The target is the cyanophage baseplate Pam3 plug gp18 domain-containing protein from Thorsellia anophelis DSM 18579.

Target sequence: MLKIPLDRDAYFQQSFELSPDYRIQITFRFNSIATDWMIDVFDYHLQRYVAQGVALVVGVPLLWRHPIDYFFLLNDLSGLDIDPFSVNDLANRFEFYVLMKNELKA

Starting minibinder sequence: SLSLRFPGLDFDPHDQGKAAEVALTRMLAAYFAEQGNEEMAEALRELAREIAASRSDEERDRWMGRVIRKLIEWAEENQ

The predicted pose of the binder on its target:
Amino acid sequence: MLKIPLDRDAYFQQSFELSPDYRIQITFRFNSIATDWMIDVFDYHLQRYVAQGVALVVGVPLLWRHPIDYFFLLNDLSGLDIDPFSVNDLANRFEFYVLMKNELKA
Amino acid sequence: SLSLRFPGLDFDPHDQGKAAEVALTRMLAAYFAEQGNEEMAEALRELAREIAASRSDEERDRWMGRVIRKLIEWAEENQ
């Protein structure tokens, strides 16, 4: 599993390899109208967005049911388990993980 | 980066049904019991029962999220 760096900006991108030659890009964006964070996930191996406008919800396996080989977990370090609702709280309270689904098998 | 590898687990990552999630969580519990970590094993058995008893996909996903969080916390403390 990988811990994805979180920036203090209302809009940022993180690109990295899940495995050799398997690259994704995640766009993080704060929606000031809904007061929530959203992600868009572009998969360079599949050459498409696998998700767009997915709300960052704490404590649920994001994209777990999608027909892709990975998923995400947002963890609230405060233990309050309150979804991020401001520009400053994402990087300050949370850790964000990507896991390969096959990490859960031998 | 941390690694979540559990030798001996046979899990189909594309089977996302309730029965598959319960089976995965029970296999993880058995892994930790065999390692002598009964606290983790019992927590995972309880989570498997909660997944099985769930009445909606949203409820099931929250319990599955708790399973994954337990594994992450263990990995950060023990690897």

All structures and outcomes below were computed with a structural model and, although plausible, remain untested by experiment.

## Design 1

Gly8Val/Arg60Tyr greatly reduced predicted binding relative to the starting design, the initial running best. Binder Gly8 had grazed target Ala106, and binder Arg60 had faced the like charge of target Arg65. Although the pair removed that possible repulsion, no reliable pose emerged, and neither edit could be singled out.

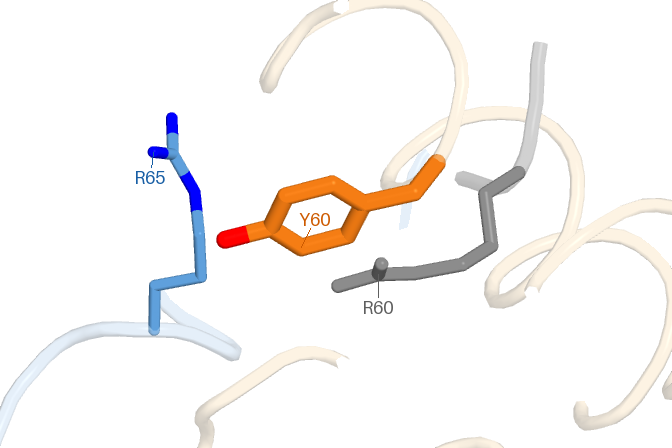
Arg60Tyr near target Arg65, with the old side chain in gray, the new one in orange and the target in blue. These views use one predicted model apiece and draw its polar contacts as dashes; the text follows the consensus of the predictions, so the two can differ.

## Design 2

Glu21Lys/Arg62Asp ranked far worse and could not be placed confidently. Glu21, in the binder's first helix, had hydrogen-bonded to target Trp64, whose ring NH needs an acceptor that lysine lacks. Binder Arg62 had only brushed target Gly59 and Val60. Either charge reversal could have been responsible.

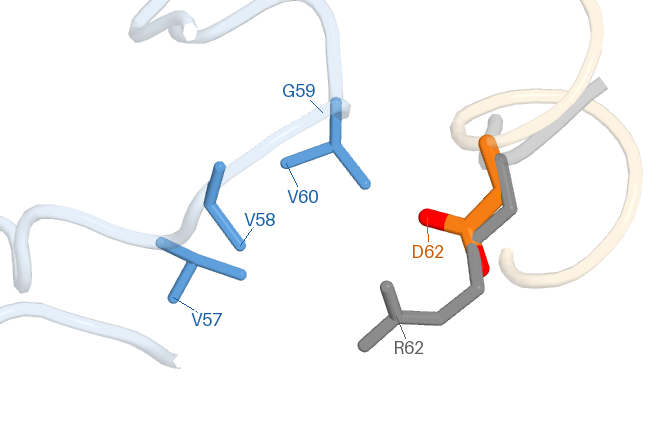
Arg62Asp, overlaid on the earlier pose, beside target Val57, Val58, Gly59 and Val60.

## Design 3

With Leu4Gln/Pro7Asn/Glu21Asp, predicted binding was essentially unchanged, and the edits were not kept. The binder's N-terminal loop lost its contacts with target Met1, while Asp21 preserved the hydrogen bond to target Trp64. New packing by binder Leu24 and Tyr31 may have offset the losses.

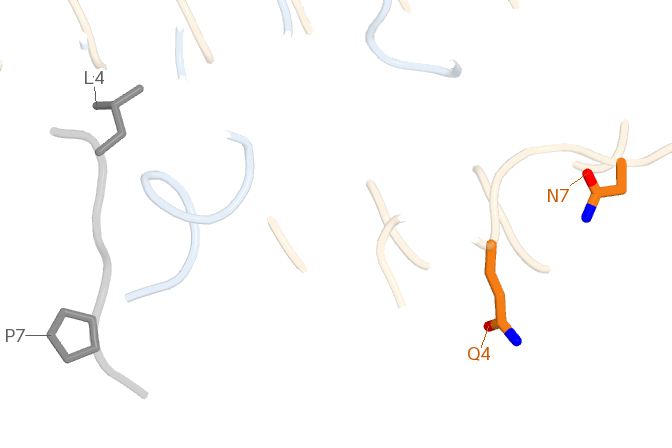
Leu4Gln/Pro7Asn, with the old binder overlaid on the new pose and no target residue close enough to draw.

## Design 4

Gln16Ser/Asn37Asp/Ser54Thr ranked about level with the running best and was set aside. Binder loop residue Gln16 had packed against and hydrogen-bonded to target Trp64; serine instead contacted target Arg65, including a hydrogen bond involving backbone. Binder positions 37 and 54 made no consistent contact before or after.

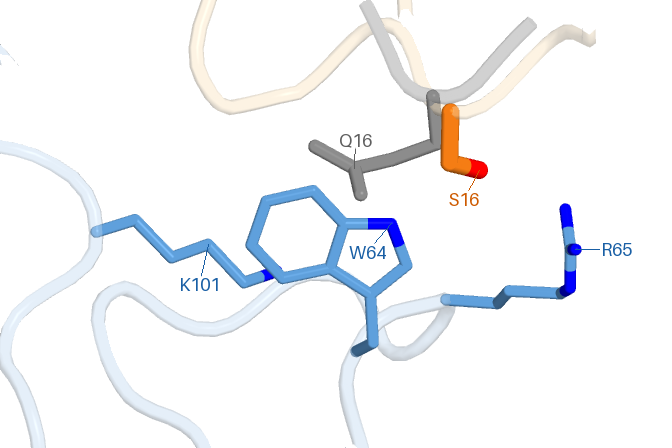
Gln16Ser with target Trp64, Arg65 and Lys101.

## Design 5

Predicted binding was much weaker after Pro13Gln/Glu21Met, with no dependable pose. The binder lost both a loop-stiffening proline that had rested on target Lys101 and the carboxylate that had bonded to target Trp64. Their contributions could not be separated.

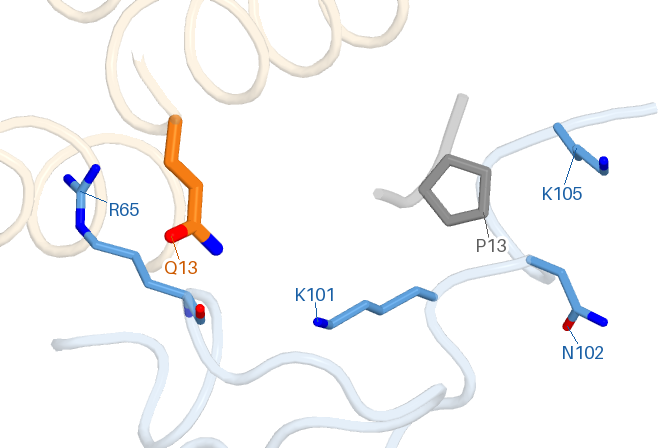
Pro13Gln, overlaid on the earlier pose, near target Arg65, Lys101, Asn102 and Lys105.

## Design 6

Leu4Phe/Ile72Met was predicted to weaken binding severely, leaving the pose uncertain. Binder Leu4 had touched target Met1, and Ile72, in the third helix, had packed against target Met1, Leu73 and Tyr97. Both replacements were hydrophobic, suggesting that shape mattered at one or both sites.

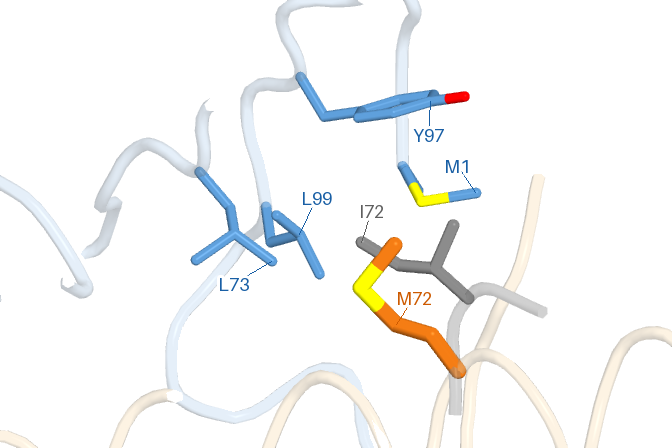
Ile72Met among target Met1, Leu73, Tyr97 and Leu99.

## Design 7

Asp61Gln alone sharply reduced predicted binding. Asp61, in the binder's third helix, had formed a salt bridge with target Arg65, and the neutral amide gave no convincing pose. This charge pair probably helped to anchor the helix.

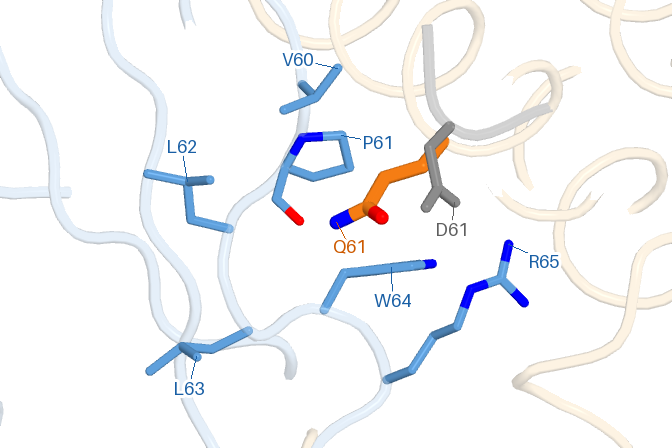
Asp61Gln, overlaid on the earlier pose, beside target residues Val60 through Arg65.

## Design 8

Leu9Ile/Ile68Val/Ile72Tyr ranked far worse, again without a reliable pose. Binder Leu9 had contacted target Lys105 and Ala106, while binder Ile68 had sat against target Phe71, Leu73, Leu99 and Leu104. Shrinking Ile68 and enlarging Ile72 may have spoiled the hydrophobic fit, though no edit was isolated.

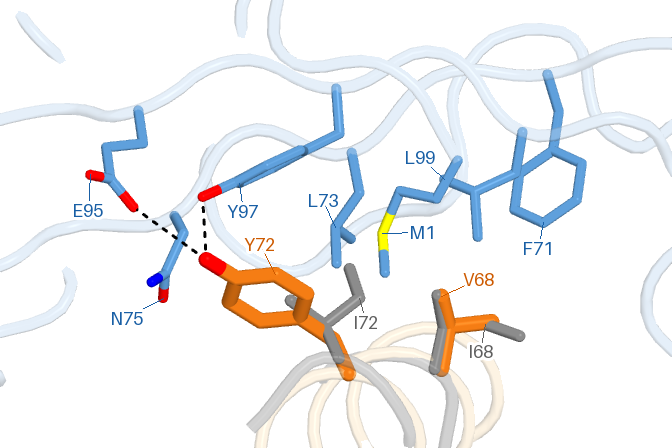
Ile68Val/Ile72Tyr against target Met1, Phe71, Leu73, Asn75, Glu95, Tyr97 and Leu99.

## Design 9

Arg5Met weakened predicted binding. Both side chains at this binder loop position only skimmed target Glu103. Packing between binder Leu4 and target Met1 disappeared, as did the salt bridge from binder Glu76 to target Lys3. Design 4 had tolerated losing that bridge, so the cause was unclear.

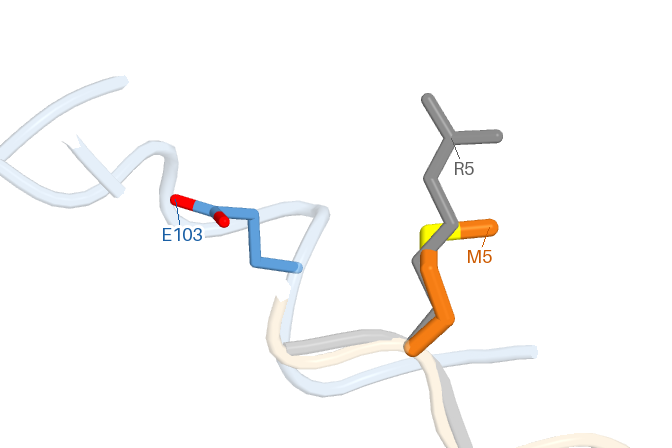
Arg5Met near target Glu103.

## Design 10

Arg5Gly/Gln16Thr/Met27Gln improved predicted binding and became the running best. Binder Gly5 and Phe6 gained backbone hydrogen bonds to the backbone of target Glu103 and Leu104, respectively, perhaps because glycine let the loop settle closer. Binder Thr16 gave up glutamine's hydrogen bond but packed against both target Trp64 and Arg65. Position 27 made no consistent contact. The gain could be credited only to the combination.

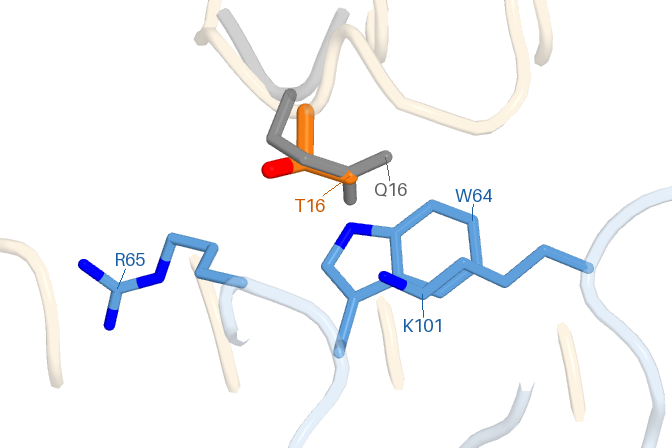
Gln16Thr with target Trp64, Arg65 and Lys101.

## Design 11

Predicted binding was reduced by Glu21Leu. Leucine packed against target Trp64 but could not accept its hydrogen bond, and binder Leu24 also lost contact with that ring. Together with the tolerated aspartate in design 3, this suggested that position 21 favored a carboxylate.

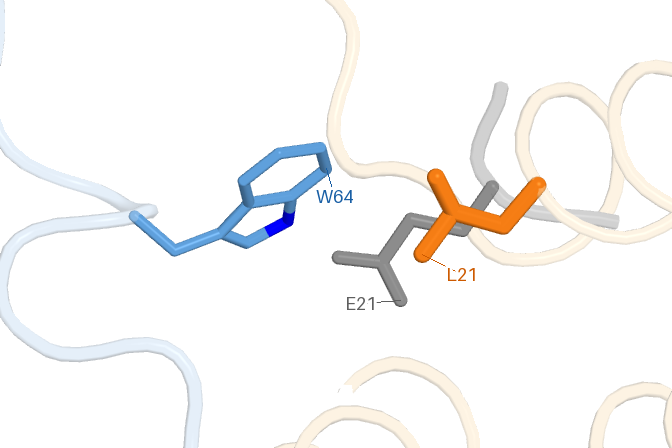
Glu21Leu beside target Trp64.

## Design 12

Phe6Ser/Asp57Glu/Asp61Phe made predicted binding far weaker, and no pose was trustworthy. Binder Phe6 had packed on target Leu104, and binder Asp57 and Asp61 had both formed salt bridges with target Arg65. Given design 7, losing Asp61 might have been enough, although the other edits could have contributed.

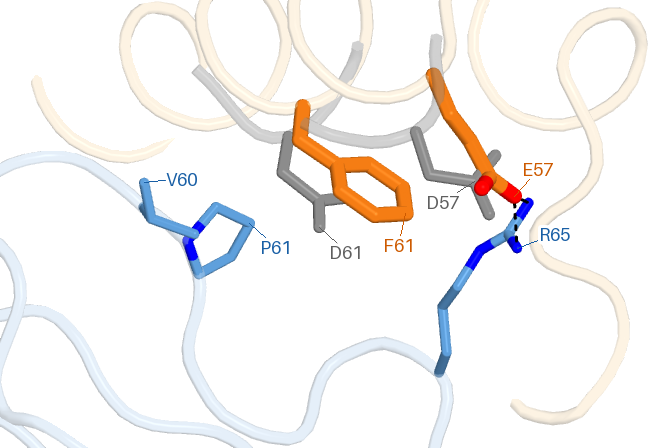
Asp57Glu/Asp61Phe near target Val60, Pro61 and Arg65.

## Design 13

Thr16Ala ranked worse than the running best. Alanine still touched target Arg65 but no longer reached target Trp64, and neighboring contacts rearranged. Since serine had been tolerated in design 4, albeit with other edits, the loss of a polar group may have mattered alongside size.

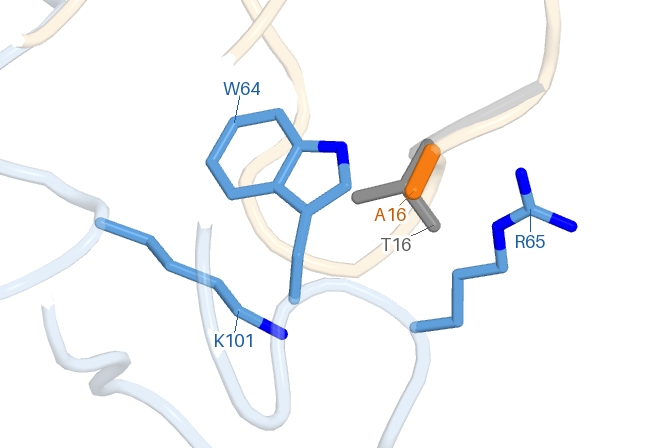
Thr16Ala with target Trp64, Arg65 and Lys101.

## Design 14

Phe11Tyr/Glu76Lys was predicted to strengthen binding, and both edits were carried forward. Binder Tyr11 kept the ring's packing against target Leu104 and Lys105 and added a hydrogen bond to the backbone of target Lys101. In the third helix, Lys76 gave up a hydrogen bond to target Tyr97 but turned a like-charge approach to target Glu95 into a salt bridge. Either or both could explain the gain.

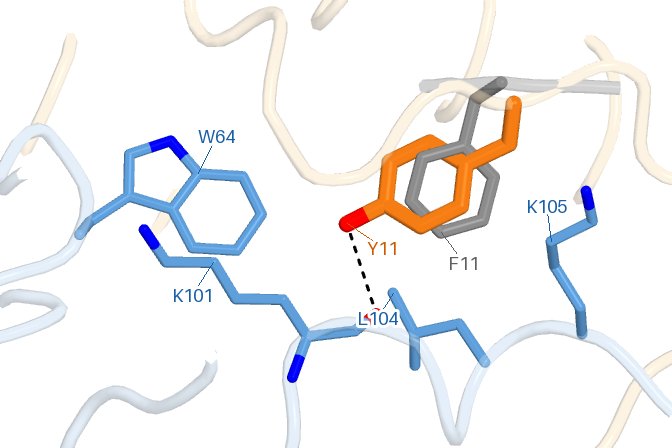
Phe11Tyr among target Trp64, Lys101, Leu104 and Lys105.

## Design 15

Leu24Phe reduced predicted binding. The larger side chain, in the binder's first helix, packed more fully against target Leu104. However, hydrogen bonds from binder Phe6 to target Ala106 and from binder Asp57 to target Arg65 were lost, suggesting that the bulk displaced other contacts.

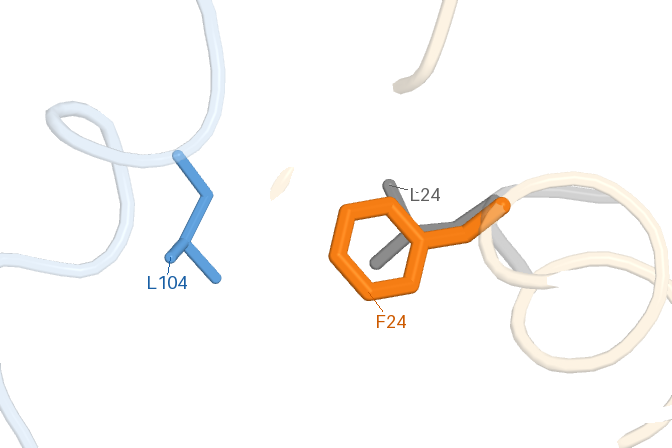
Leu24Phe beside target Leu104.

## Design 16

With Phe6Tyr, predicted binding was weaker. Binder Phe6 had packed against target Leu104 and made backbone hydrogen bonds with Leu104 and Ala106, whereas tyrosine merely grazed target Lys105 and Ala106. The added hydroxyl apparently did not fit, loosening the loop from the target's C-terminus.

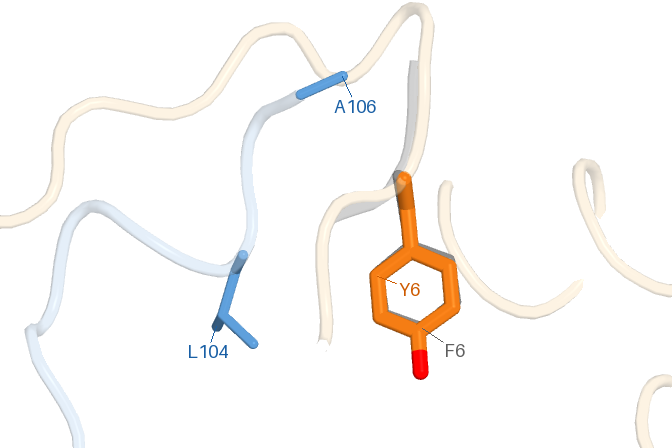
Phe6Tyr near target Leu104 and Ala106.

## Design 17

Leu9Val ranked better and became the running best. The shorter binder side chain kept contact with target Lys105 but left Leu104. Binder Leu24 gained packing on target Trp64, and binder Ile68 on target Leu99, while several loop contacts were lost. Valine may have let the helices seat better, but the contacts gave no clear explanation.

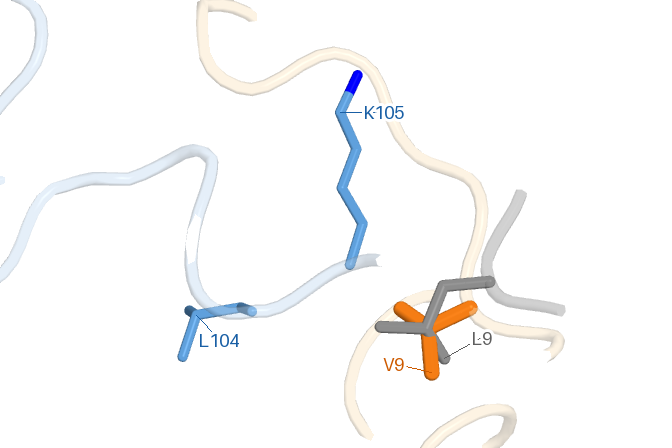
Leu9Val with target Leu104 and Lys105.

## Design 18

Leu4Ile/Gly65Gln greatly weakened predicted binding. Binder Gly65, in the third helix, had lain close to target Gly59, Val60, Pro61 and Leu73; glutamine instead packed against target Val58 and Asp81 in a shifted pose. Binder residues 4 and 5 lost their contacts with target Glu103. Crowding at position 65 was a plausible cause, but was not tested separately.

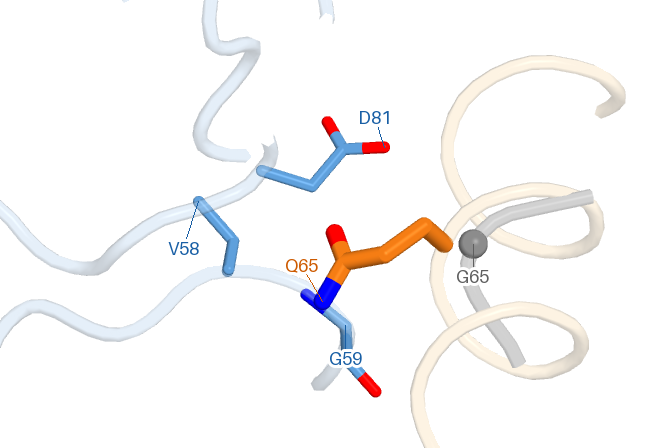
Gly65Gln near target Val58, Gly59 and Asp81, with the old binder overlaid on the new pose.

## Design 19

Asp61Gln, now made on the current running best, ranked far worse. The salt bridge to target Arg65 disappeared, and the binder adopted a different pose in which Gln61 hydrogen-bonded to the backbone of target Asp81. As in design 7, the acid appeared necessary for holding the helix in place.

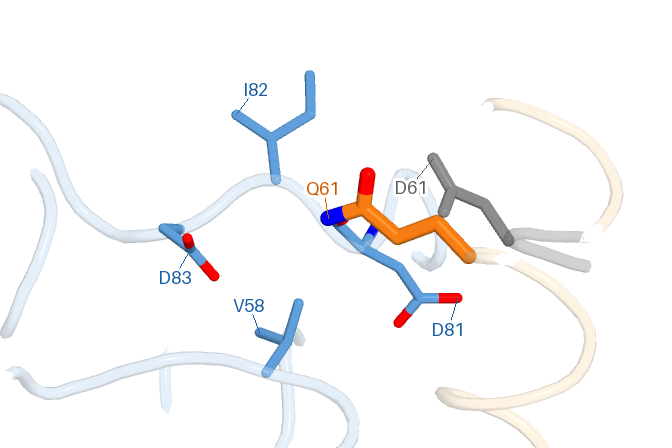
Asp61Gln near target Val58, Asp81, Ile82 and Asp83, with the old binder overlaid on the new pose.

## Final design and target preferences

Design 17 was the best overall, carrying Arg5Gly/Leu9Val/Phe11Tyr/Gln16Thr/Met27Gln/Glu76Lys. It ranked far better than the starting design, and its interface was predicted with confidence.

Final sequence: SLSLGFPGVDYDPHDTGKAAEVALTRQLAAYFAEQGNEEMAEALRELAREIAASRSDEERDRWMGRVIRKLIEWAKENQ

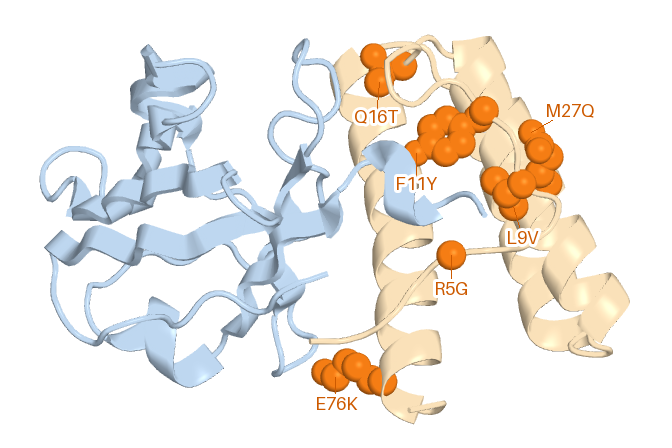
The final complex, with the target in pale blue, the binder in pale orange and side chains differing from the start as orange spheres.

The predictions favored a binder with acids facing target Arg65, above all Asp61, accompanied by Asp57. Around target Trp64, they favored a carboxylate at binder position 21, threonine over alanine at 16 and leucine over phenylalanine at 24. Binder Ile68 and Ile72 covered the hydrophobic patch around target Phe71, Leu73, Tyr97 and Leu99, flanked by salt bridges from binder Arg69 to target Asp81 and binder Lys76 to target Glu95.

Along the target's C-terminus, the preferred binder loop held Gly5, Phe6, Val9 and Tyr11, combining backbone hydrogen bonds with packing against target Leu104 and Lys105. Gly5, Tyr11 and Lys76 were favored only as parts of combined edits.

The predictions argued most directly against neutralizing binder positions 61 or 21, enlarging Phe6 or Leu24, and placing methionine at 5. Less certainly, because other edits accompanied them, they also disfavored reshaping Ile68 or Ile72 and adding a side chain at Gly65.